The target is bacterial Stringent starvation protein A.

Target sequence: MLELYHASGSLCSQKVKLVLAEKNLEWKSHPLNLLTFENLQPSYIQLNSKGVVPTLIHNDKVITDSAIIIRYLDEQFLHPKLTPAEPAFVEKMSYWIGLQDKFPMVELIYGNFRGIEGLVLRRSVQIKERLIPKLMQANSGLKEQYAAKLKDVNQLNSTIRNAKEIESINAKIEPLLEQLDEQLRQTDWLCGTTYSLADTVWTAVLNWLDELKFGYLWADNKHPALRAYFNRLKARPSFITAIKSDEMPLPMILAGLRRIFLSI

Starting nanobody (VHH) sequence: EVQLVESGGGLVQPGGSLTLSCAASGFTSDILVSAWYRQAPGKKRELVAYIFLDGFTGYMKSVKGRFTISRDNAKNSVYLQMNSLRAEDTAVYYCAALVIRRFRSYWGQGTLVTVSS

Modelled complex:
């Protein structure tokens, strides 16, 4: 039995959901409300010490980190295989996955929204800065985990309030897309003629870049191989299941928004 | 798509009152939160008041007790009743709506409110 702790709109959760959908796997859903800080509850920190989603449970094995989870799923469930047969393309798959892992997508997302959604995201970080010390004090056995989480949250808050840092991150997008476009002039998928784990990762990334209004970078006569590729990704049934249908129930949304909008 | 059109701005004396309206059209059933923001010359745009789909409301400290946000679902409209107006309330007022499916805000074009004698 597969079980997944996840959140709607989470890039890393979407990577795993894409793999689950491509393999037609059934799984038990454990949605977390990140706007009410369910990922910071002691019981969840014990499952995922970084306090992030996703977390996969398979046969009592707890697996964290989306890059590790998608490889685990491809090793355990072979139909279809999402790892290329050729060793050179396996190495390329690891390159594309690693390239995304190093890119600061959370900072990009939190730093580029300017409306009510941006207010919600930035305020959630401020609330976590106050909440985590209280959780640390109340849960001495998890002190190291909460201390590490607080450090990450403080850094995120500093970055998303710094316009020059966000501009620097934004400026790195086009060079990444140029690498993708160059490869995609040669092959239909990032690792050759077959769809792989690299494509699941970049489906989630490209969708988020489009949501953030960076789609102009593959519009008109810019990066036409990348544009065709993204259209191929969106045409896959897994995109509908994992991305387009990735919605939080209304009661959870309202509870989250109220938590954020209330004064402390 | 959701389109928002503000109206009701104008010149008013200190201590006076004004009602702003925000008419929504398009897929209005997807709106979770409606809000009023304002931007005075040379200042950052700031949240003034908000109203949730279920009627829950809130206000920034400087307007609490003077401003009231309300909604008329039959007209797909949101209102901001502004009483006891002061010179520091002078700003362009913007309507915004957060939409469920996209977790995105839509904005109106703004309506100018000037409070001066």
């Amino acid at each position: 039995m597969l079980e997944l702790y996840h959140a709607s709109g989470s890039l890393c959760s979407q990577k795993v959901k894409l793999v689950l959908a491509e393999k037609n796997l059934e799984w038990k859903s454990h949605p977390l409300n990140l706007l009410t800080f369910e990922n910071l509850q002691p019981s969840y920190i014990q499952l995922n010490s970084k306090g992030v989603v996703p977390t996969l449970i398979h046969n009592d094995k707890v697996i964290t980190d989306s890059a590790i989870i998608i490889r685990y799923l491809d090793e355990q469930f072979l139909h279809p295989k999402l790892t290329p047969a050729e060793p050179a393309f396996v190495e390329k798959m690891s390159y594309w996955i690693g390239l995304q892992d190093k890119f600061p997508m959370v900072e990009l997302i939190y730093g580029n929204f300017r409306g009510i959604e941006g207010l919600v995201l930035r305020r959630s970080v401020q609330i976590k800065e106050r909440l985590i010390p209280k959780l640390m004090q109340a849960n001495s056995g998890l002190k190291e985990q909460y201390a590490a989480k607080l450090k990450d949250v403080n850094q995120l808050n500093s970055t998303i309030r710094n316009a020059k840092e966000i501009e620097s991150i934004n400026a790195k997008i086009e060079p990444l897309l140029e690498q993708l476009d160059e490869q995609l002039r040669q092959t239909d998928w990032l690792c050759g003629t077959t769809y792989s784990l690299a494509d699941t990762v970049w489906t989630a990334v490209l969708n988020w870049l489009d949501e953030l209004k960076f789609g102009y970078l593959w519009a008109d006569n810019k990066h036409p191989a990348l544009r065709a590729y993204f259209n191929r990704l969106k045409a896959r049934p897994s995109f509908i299941t994992a991305i387009k249908s990735d919605e939080m129930p209304l009661p959870m949304i309202l509870a989250g928004l109220r938590r954020i909008f209330l004064s402390i | 798509e959701v389109q928002l059109v503000e109206s009701g701005g104008g010149l008013v004396q200190p201590g006076g009152s004004l009602t702003l309206s925000c008419a929504a059209s398009g897929f209005t059933s997807d709106i979770l939160v409606s809000a009023w923001y304002r931007q005075a010359p040379g200042k950052k745009r700031e949240l003034v008041a908000y109203i949730f789909l279920d009627g829950f409301t809130g206000y920034m400290k400087s307007v609490k007790g003077r401003f009231t946000i309300s909604r008329d679902n039959a007209k797909n409209s949101v209102y901001l009743q502004m009483n006891s107006l002061r010179a520091e309330d002078t700003a362009v007022y913007y309507c915004a709506a957060l939409v469920i499916r996209r977790f995105r805000s839509y904005w109106g074009q703004g309506t100018l409110v000037t409070v001066s004698s």

All structures and binding outcomes described here are computational predictions, not measurements.

What does S105H do in the binder's CDR3? It gives a much poorer predicted binder. In the parent sequence, S105 sits against target G115 and hydrogen bonds to E117 and to the backbone of I116. With histidine, the binder cannot be placed reliably on the target, so the new contacts are unknown. The ring may be too bulky for a spot so close to the target's backbone.

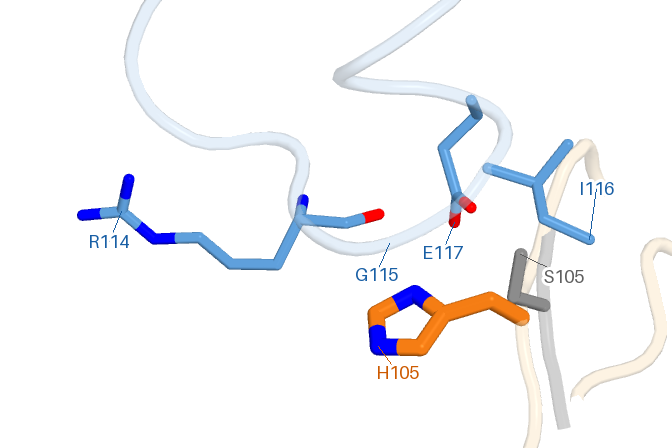
S105H is shown near target R114, G115, I116 and E117, with the old side chain in gray, the new one in orange and target residues in blue. Throughout, dashed lines are the polar contacts of just the one model drawn; only those that persist from model to model count as bonds in the text.

How does Y50R, in CDR2, fare? The predicted loss is large. The binder's Y50 lies against target F261 and hydrogen bonds to its backbone, while the arginine variant has no dependable modelled position. Arginine can donate hydrogen bonds, but a flexible, charged chain probably suits this hydrophobic patch less well than an aromatic ring does.

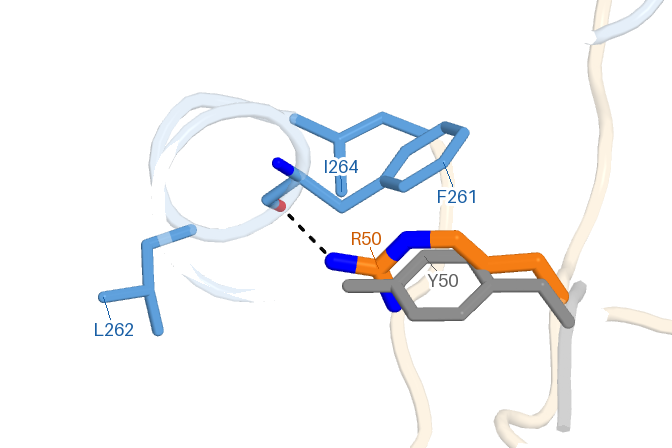
Y50R is shown with target F261, L262 and I264.

What follows from R104K in CDR3? Predicted binding is about the same, and the parent sequence stays. The binder's R104 forms a salt bridge with target E211 while lying near the positively charged K213. Lysine loses the bridge and keeps the like-charged neighbour, which suggests that this bridge contributes little.

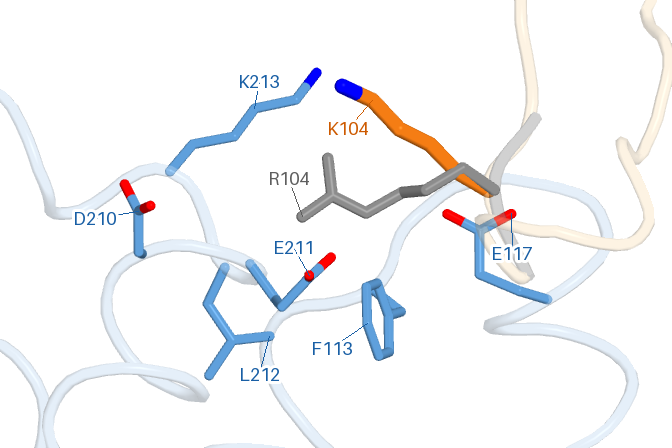
R104K is shown with target residues including F113, E211 and K213.

How does the binder respond to S105R? It becomes a far poorer predicted binder. No trustworthy arrangement emerges to replace serine's hydrogen bonds with target I116 and E117. Arginine could in principle pair with E117, but it is probably too long for the space serine occupies.

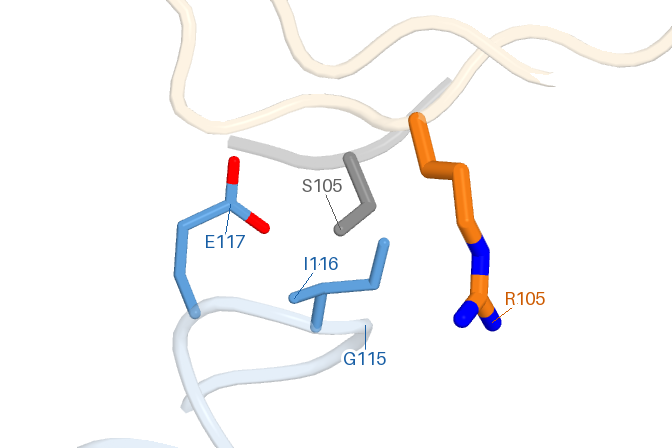
S105R is shown beside target G115, I116 and E117.

What about S105L at the same CDR3 position? This trial also brings a large predicted loss. Leucine has no hydroxyl to continue serine's side-chain hydrogen bonding at target I116 and E117, and it adds branched bulk. Either could matter, though the modelled complex is too uncertain to say.

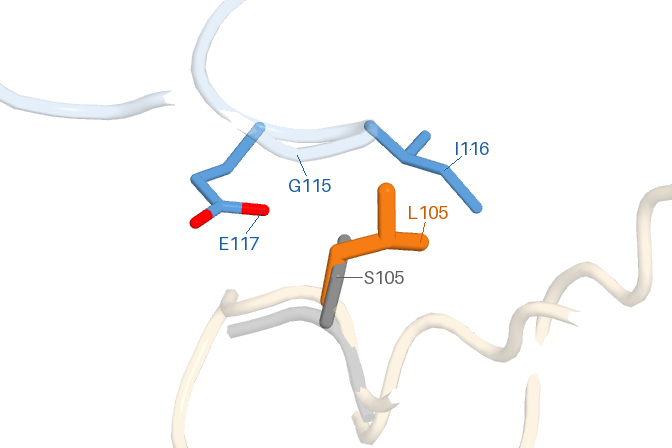
S105L is overlaid on the parent's pose, beside target G115, I116 and E117.

What is the effect of F52L in CDR2? The variant is a better predicted binder and becomes the parent sequence. F52 rests against L257, R258 and F261 on a target helix, and leucine keeps the contacts with R258 and F261. Elsewhere, the binder's V33 now meets target I116 and F261, and its L53 reaches target L254. A smaller side chain that is still hydrophobic may let the neighbouring residues settle closer.

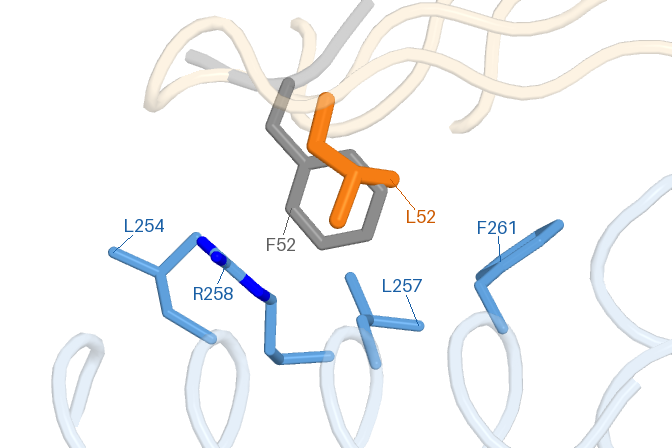
F52L is shown with target L254, L257, R258 and F261.

With L52 in place, what does S105Y do? Predicted binding suffers a large loss. The parent's serine still hydrogen bonds to target I116 and E117, whereas the tyrosine variant cannot be positioned with confidence. Tyrosine keeps a hydroxyl, but at the far end of a large ring, where it is unlikely to reach the same partners.

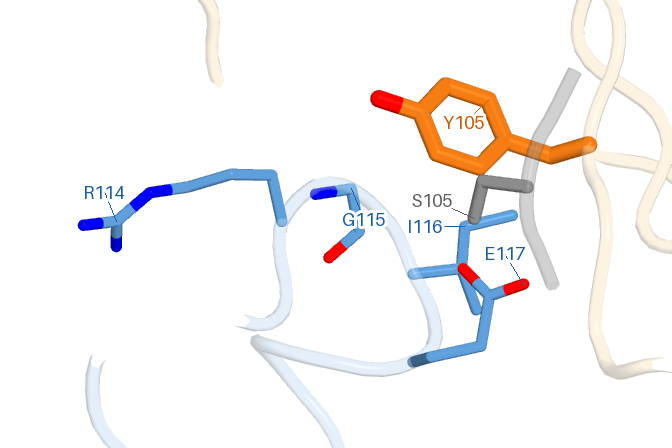
S105Y is shown near target R114, G115, I116 and E117.

Does F56S, in CDR2, change anything? Predicted binding is essentially unchanged, and the mutation is not kept. F56 lies against target R258 and L262, while serine only grazes R258. The binder also loses the contacts of L52 with target R258 and of L53 with target L254, along with R104's hydrogen bond to the backbone of target E211. The contacts do not explain why this costs so little.

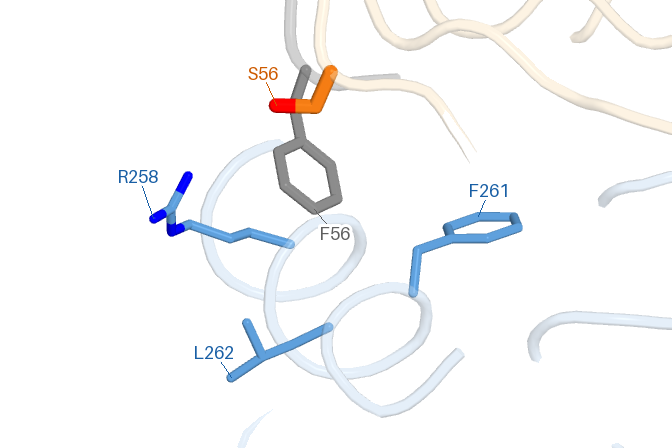
F56S is shown with target R258, F261 and L262.

What comes of A35Q in CDR1? It is a much poorer predicted binder than the parent sequence. Glutamine touches target I116, as alanine does, but the binder's V33 loses contact with I116 and F261, and its L52 parts from F261. The longer, polar side chain plausibly wedges this hydrophobic cluster apart.

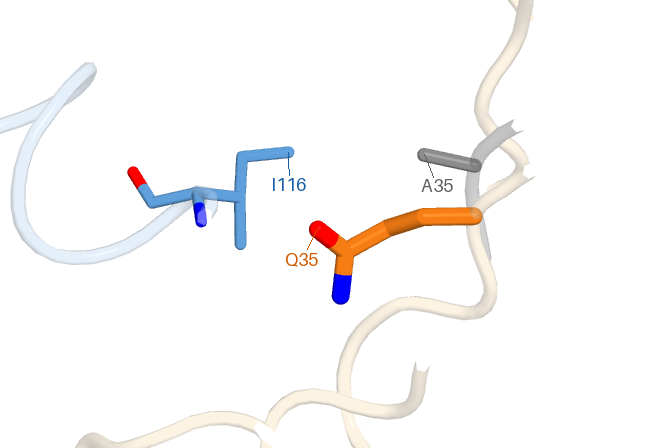
A35Q is shown next to target I116.

How does Y50K in CDR2 compare with the parent sequence? It is a predicted loss. Lysine still lies along target F261 and also reaches I264, but tyrosine's hydrogen bond to the F261 backbone is gone, as is the contact between binder L53 and target L254. Taken with Y50R, this suggests that a long, positive side chain is a poor substitute for tyrosine's ring and hydroxyl.

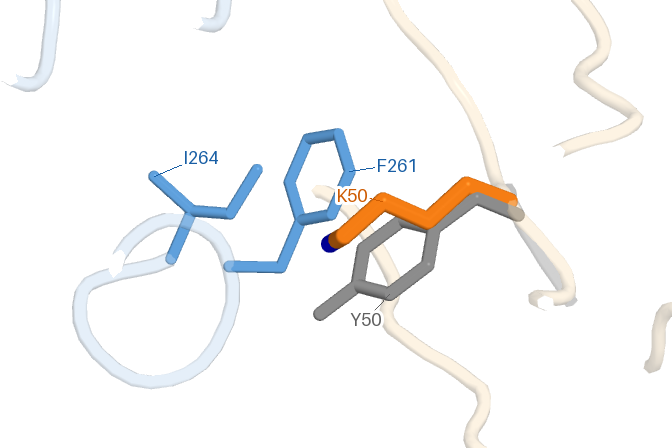
Y50K is shown with target F261 and I264.

What happens when S105L is made in the parent that carries L52? The result is again a far poorer predicted binder. Serine's hydrogen bonds to target I116 and E117 give way to a complex with no reliable placement, so the change in CDR2 does not appear to ease the demands on position 105.

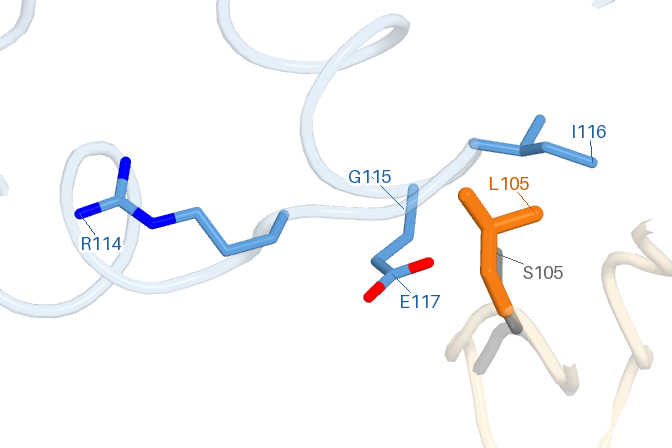
S105L is overlaid on the parent's pose, near target R114, G115, I116 and E117.

Where does R102G, in CDR3, lead? It gives a predicted gain and joins F52L in the parent sequence. R102 forms a salt bridge with target E211, which glycine hardly reaches, and the binder's I100 also loses contact with target L250. These losses do not account for the gain. Glycine may allow the loop a more comfortable backbone shape, but that is conjecture.

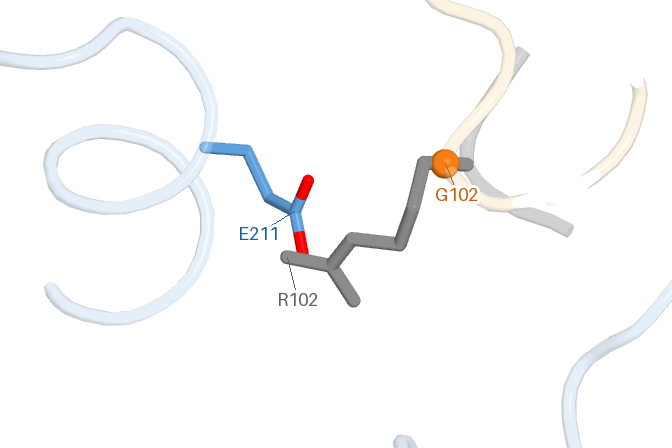
R102G is shown beside target E211.

How does S105M fare in this parent? The predicted loss is large. S105 sits against target G115 and hydrogen bonds to I116 and E117, while the methionine variant's placement is unresolved. Methionine is flexible and unbranched, yet it fares like the other replacements, all of them larger than serine. The site probably needs a small side chain, a well-placed hydroxyl, or both.

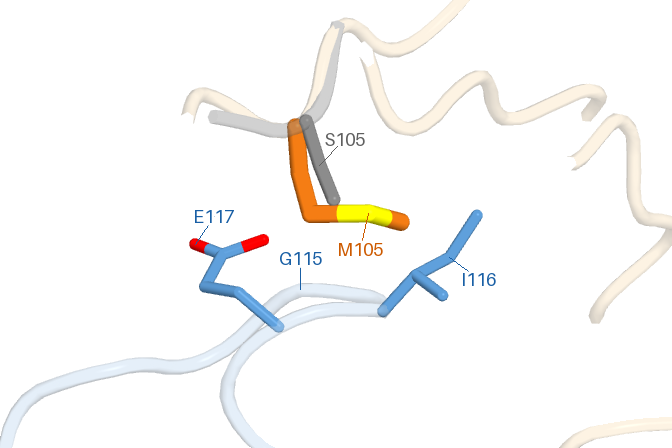
S105M is overlaid on the parent's pose, beside target G115, I116 and E117.

What does I100R do in CDR3? It makes a better predicted binder and is carried forward. Isoleucine contacts only target I253. Arginine keeps that contact, lies along L250, forms a salt bridge with E247 and hydrogen bonds to the backbone of M248. The binder's L98 also gains contact with target L257. Arginine seems to suit this boundary between helix and loop because its hydrocarbon stem covers the hydrophobic helix residues while its charged tip reaches polar partners in the loop.

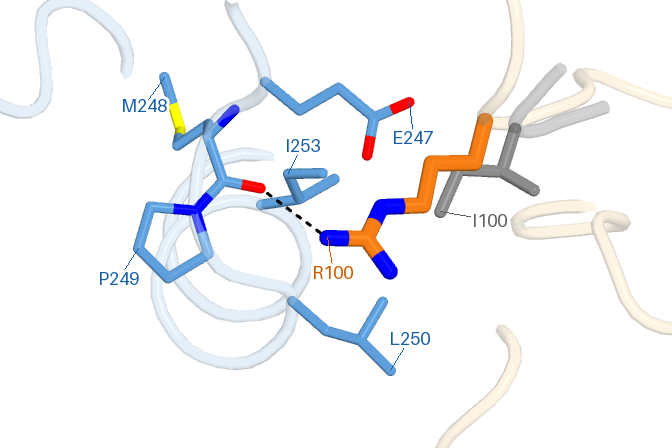
I100R is shown with target E247, M248, P249, L250 and I253.

The best design overall is F52L+R102G+I100R, a far better predicted binder than the starting sequence, with a confidently modelled interface.

Final sequence: EVQLVESGGGLVQPGGSLTLSCAASGFTSDILVSAWYRQAPGKKRELVAYILLDGFTGYMKSVKGRFTISRDNAKNSVYLQMNSLRAEDTAVYYCAALVRRGFRSYWGQGTLVTVSS

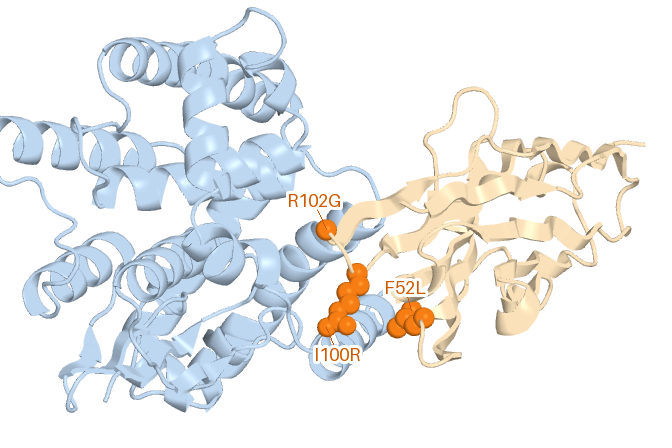
The whole final complex is shown with the target in pale blue, the binder in pale orange and the side chains changed by F52L+R102G+I100R as orange spheres.

For this target, the predictions favor a binder that fits closely around target G115 to E117 and covers the hydrophobic helical face from L250 to L262. In the first region, binder S105 supplies hydrogen bonds, V33, Y37, A96 and L98 surround target I116, and W107 meets G115. Keep serine at binder position 105 and a small residue such as alanine at 35, since every larger replacement tried brings a large predicted loss.

Along the helix, the predictions favor tyrosine over arginine or lysine at binder position 50, where it both touches target F261 and bonds to its backbone. They prefer leucine to phenylalanine at 52, with binder L32 and L53 adding hydrophobic cover and D54 pairing with target R258. At binder position 100, they favor arginine, which combines packing with a salt bridge to target E247.

Not every contact needs preserving. Binder position 56 tolerates serine, 104 tolerates lysine, and 102 does better as glycine, so salt bridges to target E211 appear to add little to predicted binding.